The target is a lipoyl-binding domain-containing protein from Armatimonadota: MKLYLNGSEIEAIPGSGDEVVAGTDRLIVRTPGGSFSALAVRDGDAILVSYQGHQYRLETRQPRAGAQGAAASGEYRAPMPGQIVDVLVAAGDSVSKGQKLIVLEAMKTQQPFNAPFDGTVITLNAVKGAQVKDGELLVVVEEV

The starting antibody Fv, with VH and VL each numbered sequentially: VH: QVQLQESGPGLVKPSQTLSLTCSFSGFSLDKIGLAVGWIRQPSGKGLEWLAYIWAVDNKLYNPSLKSRLTISKDTSKNQVSLKITSVTAADTAVYFCARRGKARIGYWGQGTLVTVSS VL: DIQMTQSTSSLSASVGDRVTITCRASQRIGKRLAWYQQKPGKAVKLLIYYASKLASGVPSRFSGSGSGTDYTLTISSLQQEDFATYFCQQAYKFPYTFGQGTKLEIK

Predicted starting complex, target first:
């Protein structure tokens, strides 16, 4: 199973000789070096873990290309169905890193999509007022 | 080695359609930010870009000529074509094919002269 | 449209001279400016991009500077092969316009 911590893929591999025993209110991990306990609860598609005074949020789904997910490719796709409420750029425009490009409203929340780097808008499919589907390509920025 | 070469008719009569072909090698038009396009230069005059086409088939046309321009690509042949309809003497120029990426034109062809004359 | 102006259409110089060519935009262009070299019978060559970055394979005697609306190309010690026409292009906003060019001739 692939897990994601702070947007990065991680691999959860049990150590050799590790055992996990579900207790009444916690997990007990037995290792050759000793026993440890952790709390784990499911929160939708995420797992919240409390271990040794630290809190971790493990995502079970790869983060979609929203404002953070386009940093490597320059492509922004709708992370869920919604409505384009603002379009602040045109195809062919230069943009600076962090410059707001479009605003998507979904579930009564407005999500800005910002330029991931200094670049050029080479594709702009977003139209103010339009409904968009999950995964629909909205804007592409080419880095300079 | 990236190379672009223009092919055109040399001489075109007024009111006809000018057709140009760019054949390129050393790359494929398959990267999201990469474009191939056309720039022209009338004799003794400045440069005027005409059109670009991207790997994702997005197109930009010079607005002053947009109604007369058509750009297309054939990815299997590594070719980009430009048509200019209803030509006049004002369309006499050297026509350059060029590759654009990262907001700059890194590679140009040597150009081909097209003369519009009766 | 953004107009790009190269106020000097022709410039005479000798080998070894320091040469400066200017380009002015009709509005601020955020250093999205490129310089090109054109020689008769040769493909046009990119020299400078993003106002000041040297393109691969371009001699270090070429440099670019500027911001806002005013940009310059400098050749620090002119060589025989540098006699050509030089033009700027803004890459800030569609349509991406060119300067009219500056022809550098032997004095």
């Amino acid at each position: 199973m692939k897990l994601y911590l702070n947007g990065s893929e991680i691999e959860a591999i049990p150590g050799s000789g590790d055992e996990v025993v579900a207790g009444t209110d916690r997990l007990i991990v037995r290792t050759p070096g000793g026993s440890f306990s952790a709390l784990a609860v499911r929160d939708g598609d995420a797992i919240l873990v409390s271990y040794q005074g630290h809190q971790y949020r493990l995502e079970t789904r790869q983060p979609r290309a929203g404002a953070q997910g386009a940093a490597a490719s320059g492509e922004y796709r709708a992370p869920m169905p919604g409505q384009i409420v603002d379009v602040l750029v045109a195809a062919g425009d230069s943009v600076s890193k962090g410059q707001k490009l479009i605003v998507l409203e979904a579930m009564k929340t407005q999500q800005p999509f910002n330029a991931p780097f200094d670049g050029t808008v080479i594709t702009l499919n977003a139209v103010k007022g339009a409904q968009v589907k999950d995964g629909e390509l909205l804007v592409v920025v080419e880095e300079v | 080695q990236v190379q672009l070469q223009e092919s055109g008719p040399g001489l075109v009569k007024p009111s006809q359609t000018l057709s140009l072909t760019c054949s390129f090698s050393g790359f494929s038009l398959d990267k999201i930010g990469l474009a191939v396009g056309w720039i022209r230069q009338p004799s003794g005059k400045g440069l005027e870009w005409l059109a670009y086409i991207w790997a994702v088939d997005n197109k930009l046309y010079n607005p002053s000529l947009k109604s007369r321009l058509t750009i297309s690509k054939d990815t299997s042949k590594n070719q980009v074509s430009l048509k200019i309809t209803s030509v006049t003497a004002a369309d006499t120029a050297v026509y350059f094919c060029a590759r654009r990426g990262k907001a700059r034109i890194g590679y140009w062809g040597q150009g081909t002269l097209v003369t519009v004359s009766s | 449209d953004i107009q790009m102006t190269q106020s000097t259409s022709s410039l005479s110089a000798s080998v070894g001279d320091r040469v400066t060519i200017t380009c002015r935009a009709s509005q601020r262009i955020g250093k999205r400016l490129a310089w090109y070299q054109q020689k008769p019978g040769k493909a046009v060559k990119l020299l400078i991009y993003y106002a000041s970055k040297l393109a691969s394979g371009v001699p270090s005697r070429f440099s670019g500077s500027g911001s806002g609306t005013d940009y310059t190309l400098t050749i620090s010690s002119l060589q025989q092969e540098d006699f050509a026409t030089y033009f700027c292009q803004q890459a800030y906003k569609f349509p991406y316009t060119f300067g009219q060019g500056t022809k550098l001739e032997i004095k």

Every structure here, and every verdict on an interface, is computed rather than measured.

## Trial 1: Two aromatics

We begin with VH tryptophan 54 to methionine and VL tyrosine 92 to serine, a pair the calculation strongly disfavors. In the starting design, VH Trp54 rests against target Ile122, while VL Tyr92 lies against target Ser94 and hydrogen-bonds to it through the backbone. Afterward, the antibody cannot be placed reliably. Losing bulky contact surfaces may be the cause, though we cannot separate the two. The starting design remains the parent, the one we build on.

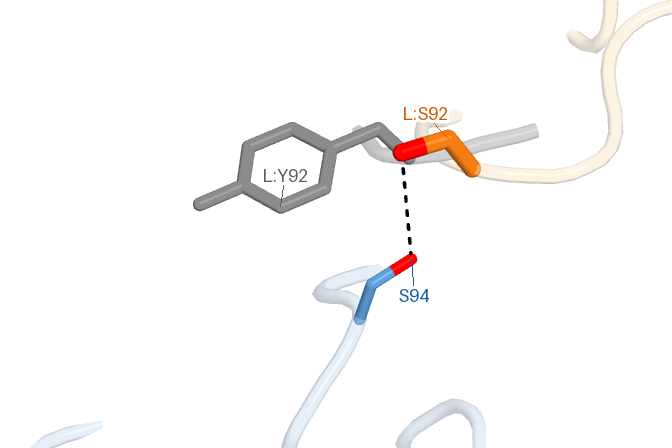
VL tyrosine 92 to serine beside target Ser94, with the old side chain gray, the new one orange and the target blue. Each close-up shows one of several predicted models, with close polar atoms joined by dashes; some don't hold up in repeat predictions, and the text doesn't count them.

## Trial 2: VH 58 and 102

Next come VH asparagine 58 to serine and VH lysine 102 to arginine. The calculation favors them. VH Ser58 keeps the hydrogen bond to the target's Ile122 backbone and adds one to Thr123. VH Arg102 retains lysine's contacts and also bonds to the backbone of target Val144. These extra hydrogen bonds plausibly explain the gain, and both replacements carry forward.

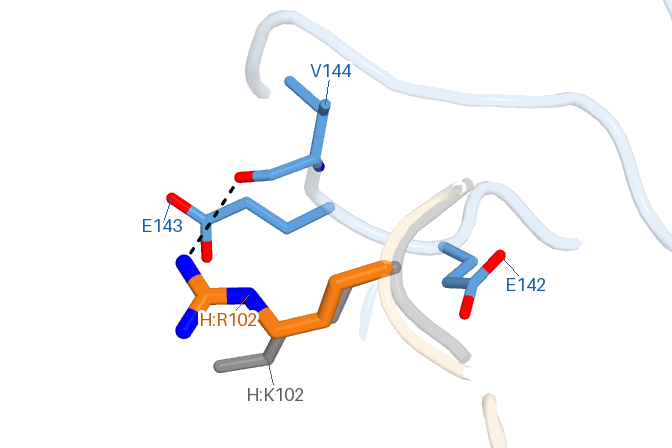
VH lysine 102 to arginine, with target Glu142, Glu143 and Val144.

## Trial 3: Within CDR-H2

VH tryptophan 54 to tyrosine, with VH leucine 60 to isoleucine, is disfavored. These positions still meet target Ile122 and Ala91, respectively, so their own contacts explain little. The cost may lie elsewhere: VH Ser58 loses its hydrogen bond to target Thr123, and VH Arg100 its salt bridge to target Glu142. We keep the parent.

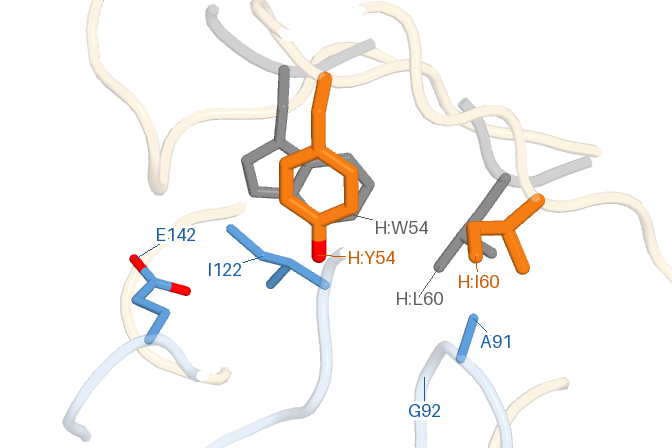
VH leucine 60 to isoleucine and tryptophan 54 to tyrosine, near target Ala91 and Ile122.

## Trial 4: Both CDR3 loops

Now take VH glycine 101 to asparagine, VH alanine 103 to arginine and VL tyrosine 96 to valine. This set is favored and becomes the parent.

VH Ala103 only grazed the target. In a shifted pose, arginine forms a salt bridge with target Glu142, hydrogen-bonds to target Thr120 and the backbone of Glu142 and Glu143, and leans on Val144. Its long reach and positive, hydrogen-donating tip suit this acidic stretch. Neither VH Asn101 nor VL Val96 holds a lasting contact, and VH Ser58, VH Arg102 and VL position 96 all give up hydrogen bonds. So the new arginine is the likely contributor, though the trial does not isolate it.

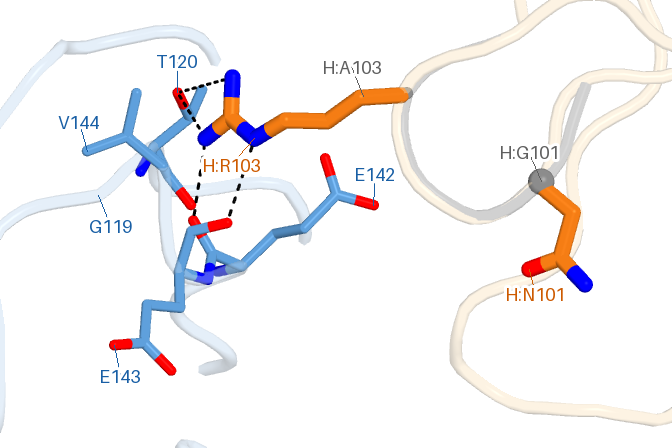
VH alanine 103 to arginine and glycine 101 to asparagine near target Thr120 and Glu142, with the old binder overlaid on the new pose.

## Trial 5: Two positive charges

Changing VH arginine 103 to asparagine and VL lysine 93 to serine is heavily disfavored, and no dependable model of the complex emerges. VL Lys93 only brushed target Ser94, so suspicion falls on VH 103, where a short, neutral asparagine cannot form the salt bridge to target Glu142. The parent stands.

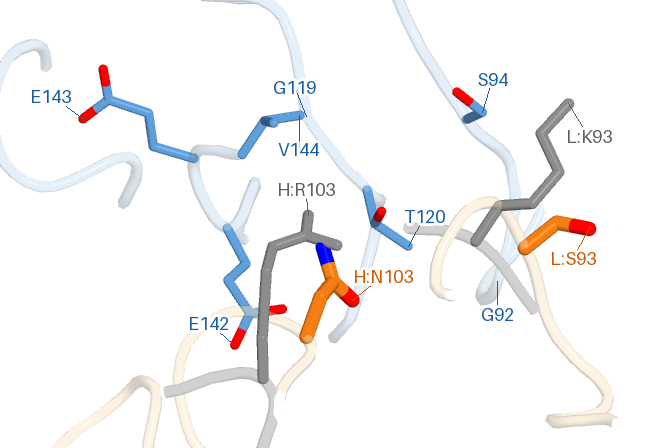
VH arginine 103 to asparagine and VL lysine 93 to serine, with target Ser94, Thr120 and Glu142.

## Trial 6: VH 32 and 58

Here we have VH isoleucine 32 to leucine and VH serine 58 to phenylalanine. The calculation disfavors them by a wide margin, and the antibody lands in a different pose. VH 32 leaves target Glu75 and Val140 for Arg26 and Ser37. VH 58 leaves target Ile122 and Thr123 for Leu39, Leu48, Ser50 and Gln55. Perhaps a ring cannot fit where serine approaches the target's backbone. Neither replacement is kept.

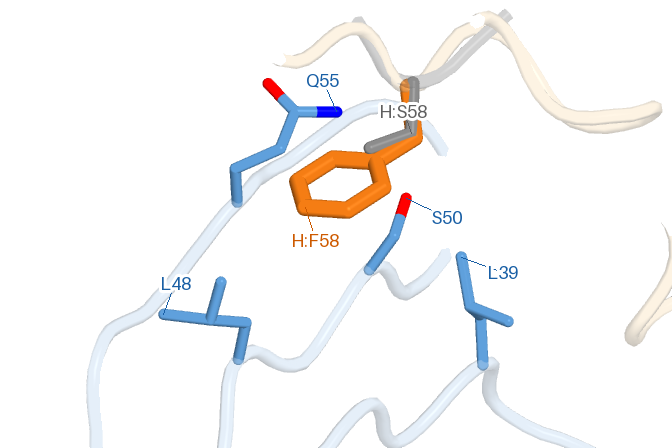
VH serine 58 to phenylalanine among target Leu39, Leu48, Ser50 and Gln55, with the old binder overlaid on the new pose.

## Trial 7: VH 33 and 60

The calculation meets VH glycine 33 to tyrosine and VH leucine 60 to isoleucine next, and favors the pair. Glycine, with no side chain, scarcely reached the target. Tyrosine spreads across target Ile122, Val140 and Glu142 and hydrogen-bonds to the Ser73 backbone, as suits a ring with a polar tip. VH Ile60 meets target Ala91 and Gly92 just as leucine did, which suggests that tyrosine supplies the gain. Both join the parent.

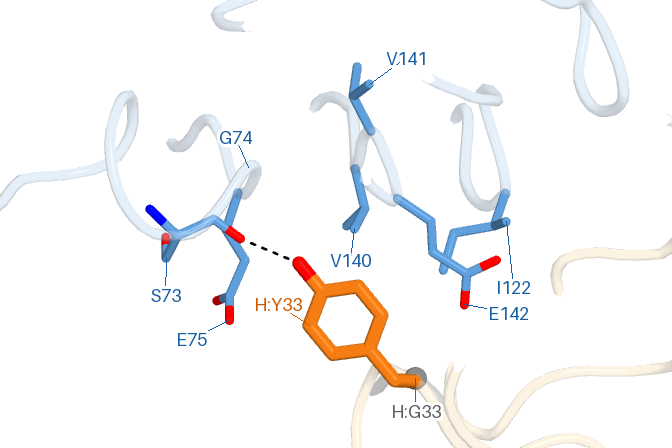
VH glycine 33 to tyrosine, with target Ser73, Ile122, Val140 and Glu142.

## Trial 8: Charge and size

VH lysine 31 to aspartate, VH valine 56 to alanine and VL arginine 32 to glutamine are together favored, giving a new parent. The contacts do not readily say why. VH 31 has no stable contact before or after, and VH Ala56 only skims target Thr123 and Leu137, where valine sat snugly. VL Gln32 stays against target Val144 without arginine's hydrogen bond. Meanwhile, VH Ser58 moves its hydrogen bond along the target's backbone from Ile122 to Leu124.

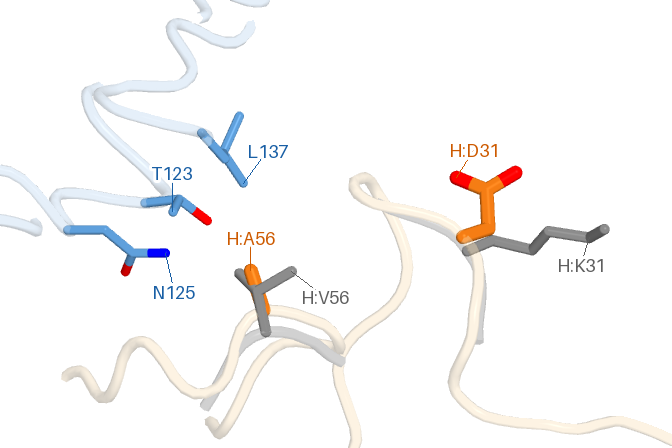
VH valine 56 to alanine and lysine 31 to aspartate, with target Thr123, Asn125 and Leu137.

## Trial 9: CDR-H2 and CDR-H3

Consider VH alanine 56 to histidine, VH serine 58 to phenylalanine and VH arginine 103 to leucine. They are strongly disfavored and dropped, with no trustworthy pose to inspect. Leucine cannot reproduce arginine's polar bonds around target Glu142, and phenylalanine lacks serine's hydroxyl. Either could account for the result, and histidine's part is unknown.

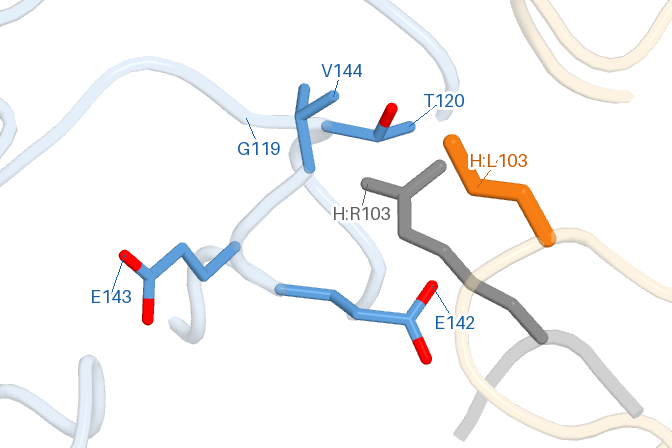
VH arginine 103 to leucine, with target Thr120, Glu142, Glu143 and Val144.

## Trial 10: CDR-H1 and CDR-H2

With VH isoleucine 32 to leucine, VH tryptophan 54 to tyrosine and VH aspartate 57 to asparagine, the calculation is essentially indifferent. VH Leu32 keeps target Glu75 and trades Val140 for Leu137, one hydrophobic neighbor for another. VH Tyr54 still covers target Ile122, and VH 57 remains without a steady partner. Leucine's acceptance here points toward phenylalanine as the trouble in trial 6. The parent is unchanged.

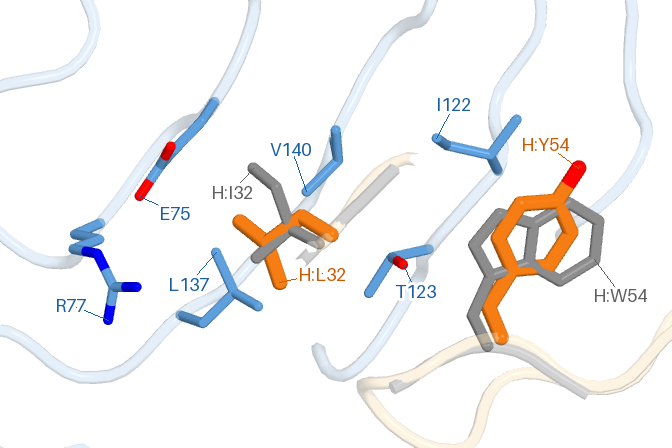
VH isoleucine 32 to leucine and tryptophan 54 to tyrosine, with target Glu75, Ile122, Leu137 and Val140.

## Trial 11: Neighbors in CDR-L3

VL tyrosine 92 to phenylalanine and VL lysine 93 to alanine come out neither favored nor disfavored. The ring still lies against target Val144, and VL 93 remains at the fringe of target Ser94. The hydroxyl and the charge both appear dispensable, but we stay with the parent.

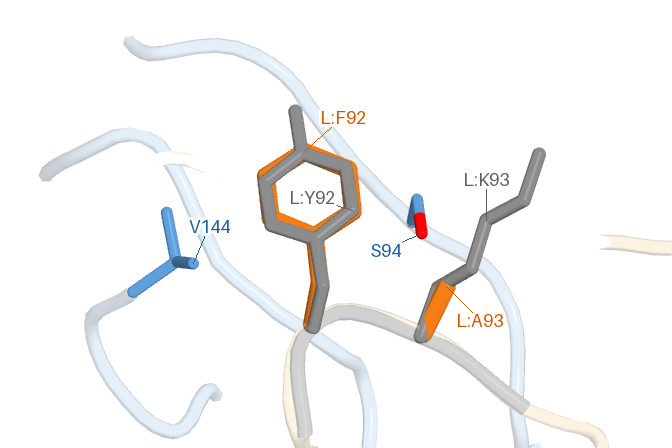
VL tyrosine 92 to phenylalanine and lysine 93 to alanine, with target Ser94 and Val144.

## Trial 12: An arginine and two rings

This trial combines VH arginine 103 to serine, VL tyrosine 92 to phenylalanine and VL phenylalanine 94 to tyrosine. It is sharply disfavored and set aside. In place of arginine's whole network, serine offers only a hydrogen bond to target Glu142. VL Tyr94 keeps target Thr120 but loses Gly92, while VL Phe92, tolerated a moment ago, still meets target Val144. Losing arginine is probably the main cost.

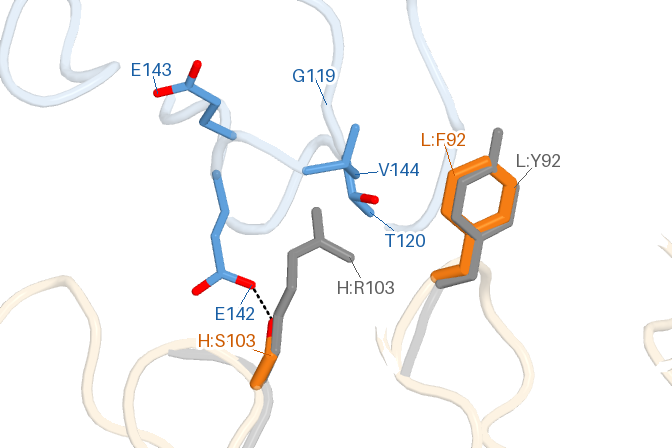
VH arginine 103 to serine and VL tyrosine 92 to phenylalanine, with target Thr120, Glu142 and Val144.

## Trial 13: VH 56 and 100

What about VH alanine 56 to tyrosine with VH arginine 100 to lysine? The calculation disfavors them, so the parent stays. Yet tyrosine gains a hydrogen bond to target Arg77 and firmer contact with Leu137, and lysine preserves the salt bridge to target Glu142. VH Ser58 switches back from target Leu124 to Ile122. No clear cause emerges, but notice that added contacts need not improve predicted binding.

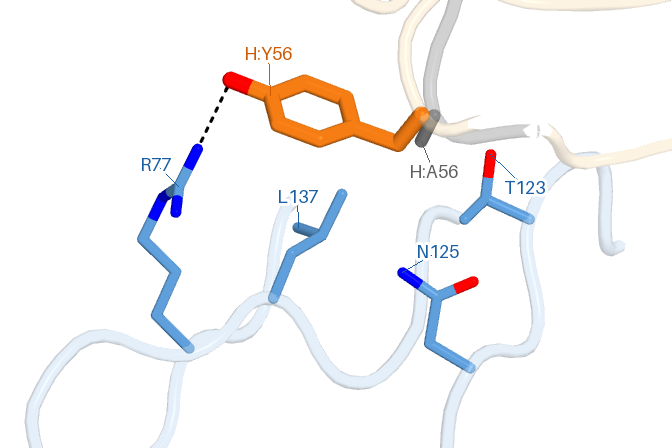
VH alanine 56 to tyrosine, with target Arg77 and Leu137.

## Trial 14: Exchanging rings and branches

Now we see VH isoleucine 32 to tyrosine, VH tryptophan 54 to phenylalanine and VL tyrosine 92 to isoleucine. The calculation shows no real preference, and we retain the parent. VH Tyr32 keeps target Glu75 and Val140, adding Leu137 and a hydrogen bond to Arg77. VH Phe54 and VL Ile92 still reach target Ile122 and Val144, respectively, so those nonpolar contacts seem to accept several shapes.

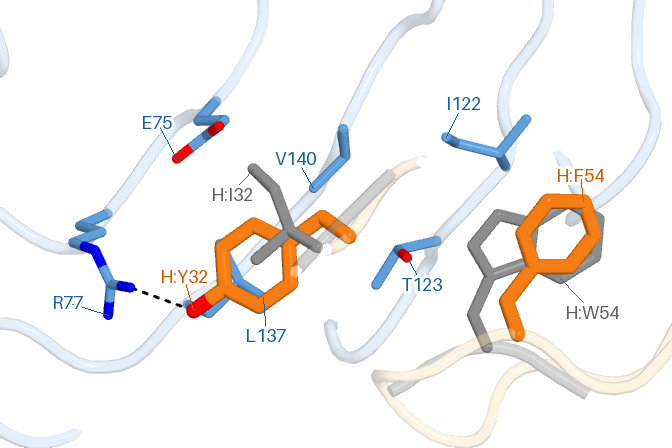
VH isoleucine 32 to tyrosine and tryptophan 54 to phenylalanine, with target Glu75, Arg77 and Ile122.

## Trial 15: VH 32, VH 54 and VL 92

VH isoleucine 32 to leucine, VH tryptophan 54 to phenylalanine and VL tyrosine 92 to arginine finish about level with the parent and are not adopted. VH Leu32 again meets target Glu75 and Leu137, and VH Phe54 meets target Ile122. Even arginine at VL 92 rests against target Val144, presumably through its hydrocarbon stem.

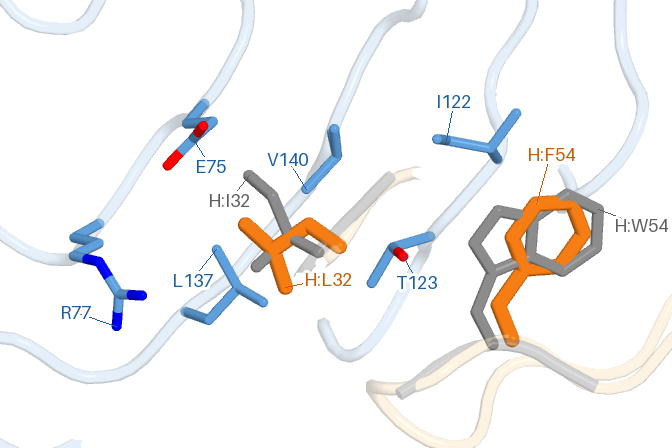
VH isoleucine 32 to leucine and tryptophan 54 to phenylalanine, with target Glu75, Ile122 and Leu137.

## What this target wants

The best design overall comes from trial 8: VH: QVQLQESGPGLVKPSQTLSLTCSFSGFSLDDIYLAVGWIRQPSGKGLEWLAYIWAADSKIYNPSLKSRLTISKDTSKNQVSLKITSVTAADTAVYFCARRNRRRIGYWGQGTLVTVSS VL: DIQMTQSTSSLSASVGDRVTITCRASQRIGKQLAWYQQKPGKAVKLLIYYASKLASGVPSRFSGSGSGTDYTLTISSLQQEDFATYFCQQAYKFPVTFGQGTKLEIK

It carries VH Asp31, Tyr33, Ala56, Ser58, Ile60, Asn101, Arg102 and Arg103, with VL Gln32 and Val96. The calculation strongly favors it over the start and models its interface with confidence.

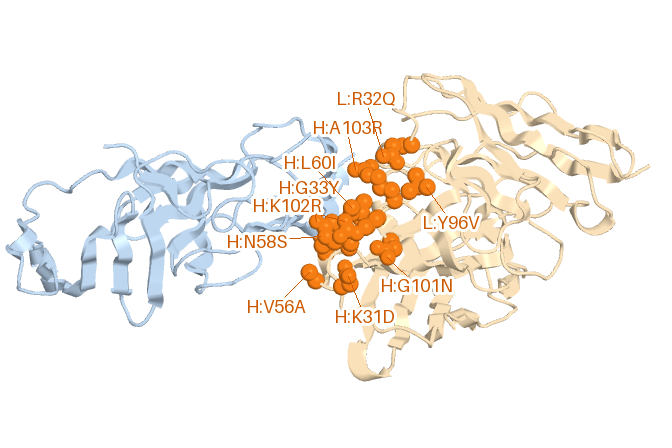
The final complex, with the target pale blue, the binder pale orange and side chains that differ from the start as orange spheres.

Because the replacements came in groups, our lessons are inferences. The predictions favor arginines at VH 103 and VH 100 around target Glu142, tyrosine at VH 33 across target Ile122 and Val140, and a small hydrogen-bonding serine at VH 58 beside the target's Ile122 to Leu124 strand.

Around that core, they allow more freedom: an aromatic at VH 54, a sizable hydrophobic residue at VH 32, and varied side chains at VL 92 that reach target Val144. VH Ile60 and VL Phe94 supply nonpolar contact around target Gly92.

They favor avoiding shorter, uncharged residues at VH 103, phenylalanine at VH 58, and methionine at VH 54 paired with serine at VL 92. More tentatively, they favor keeping rings out of VH 56.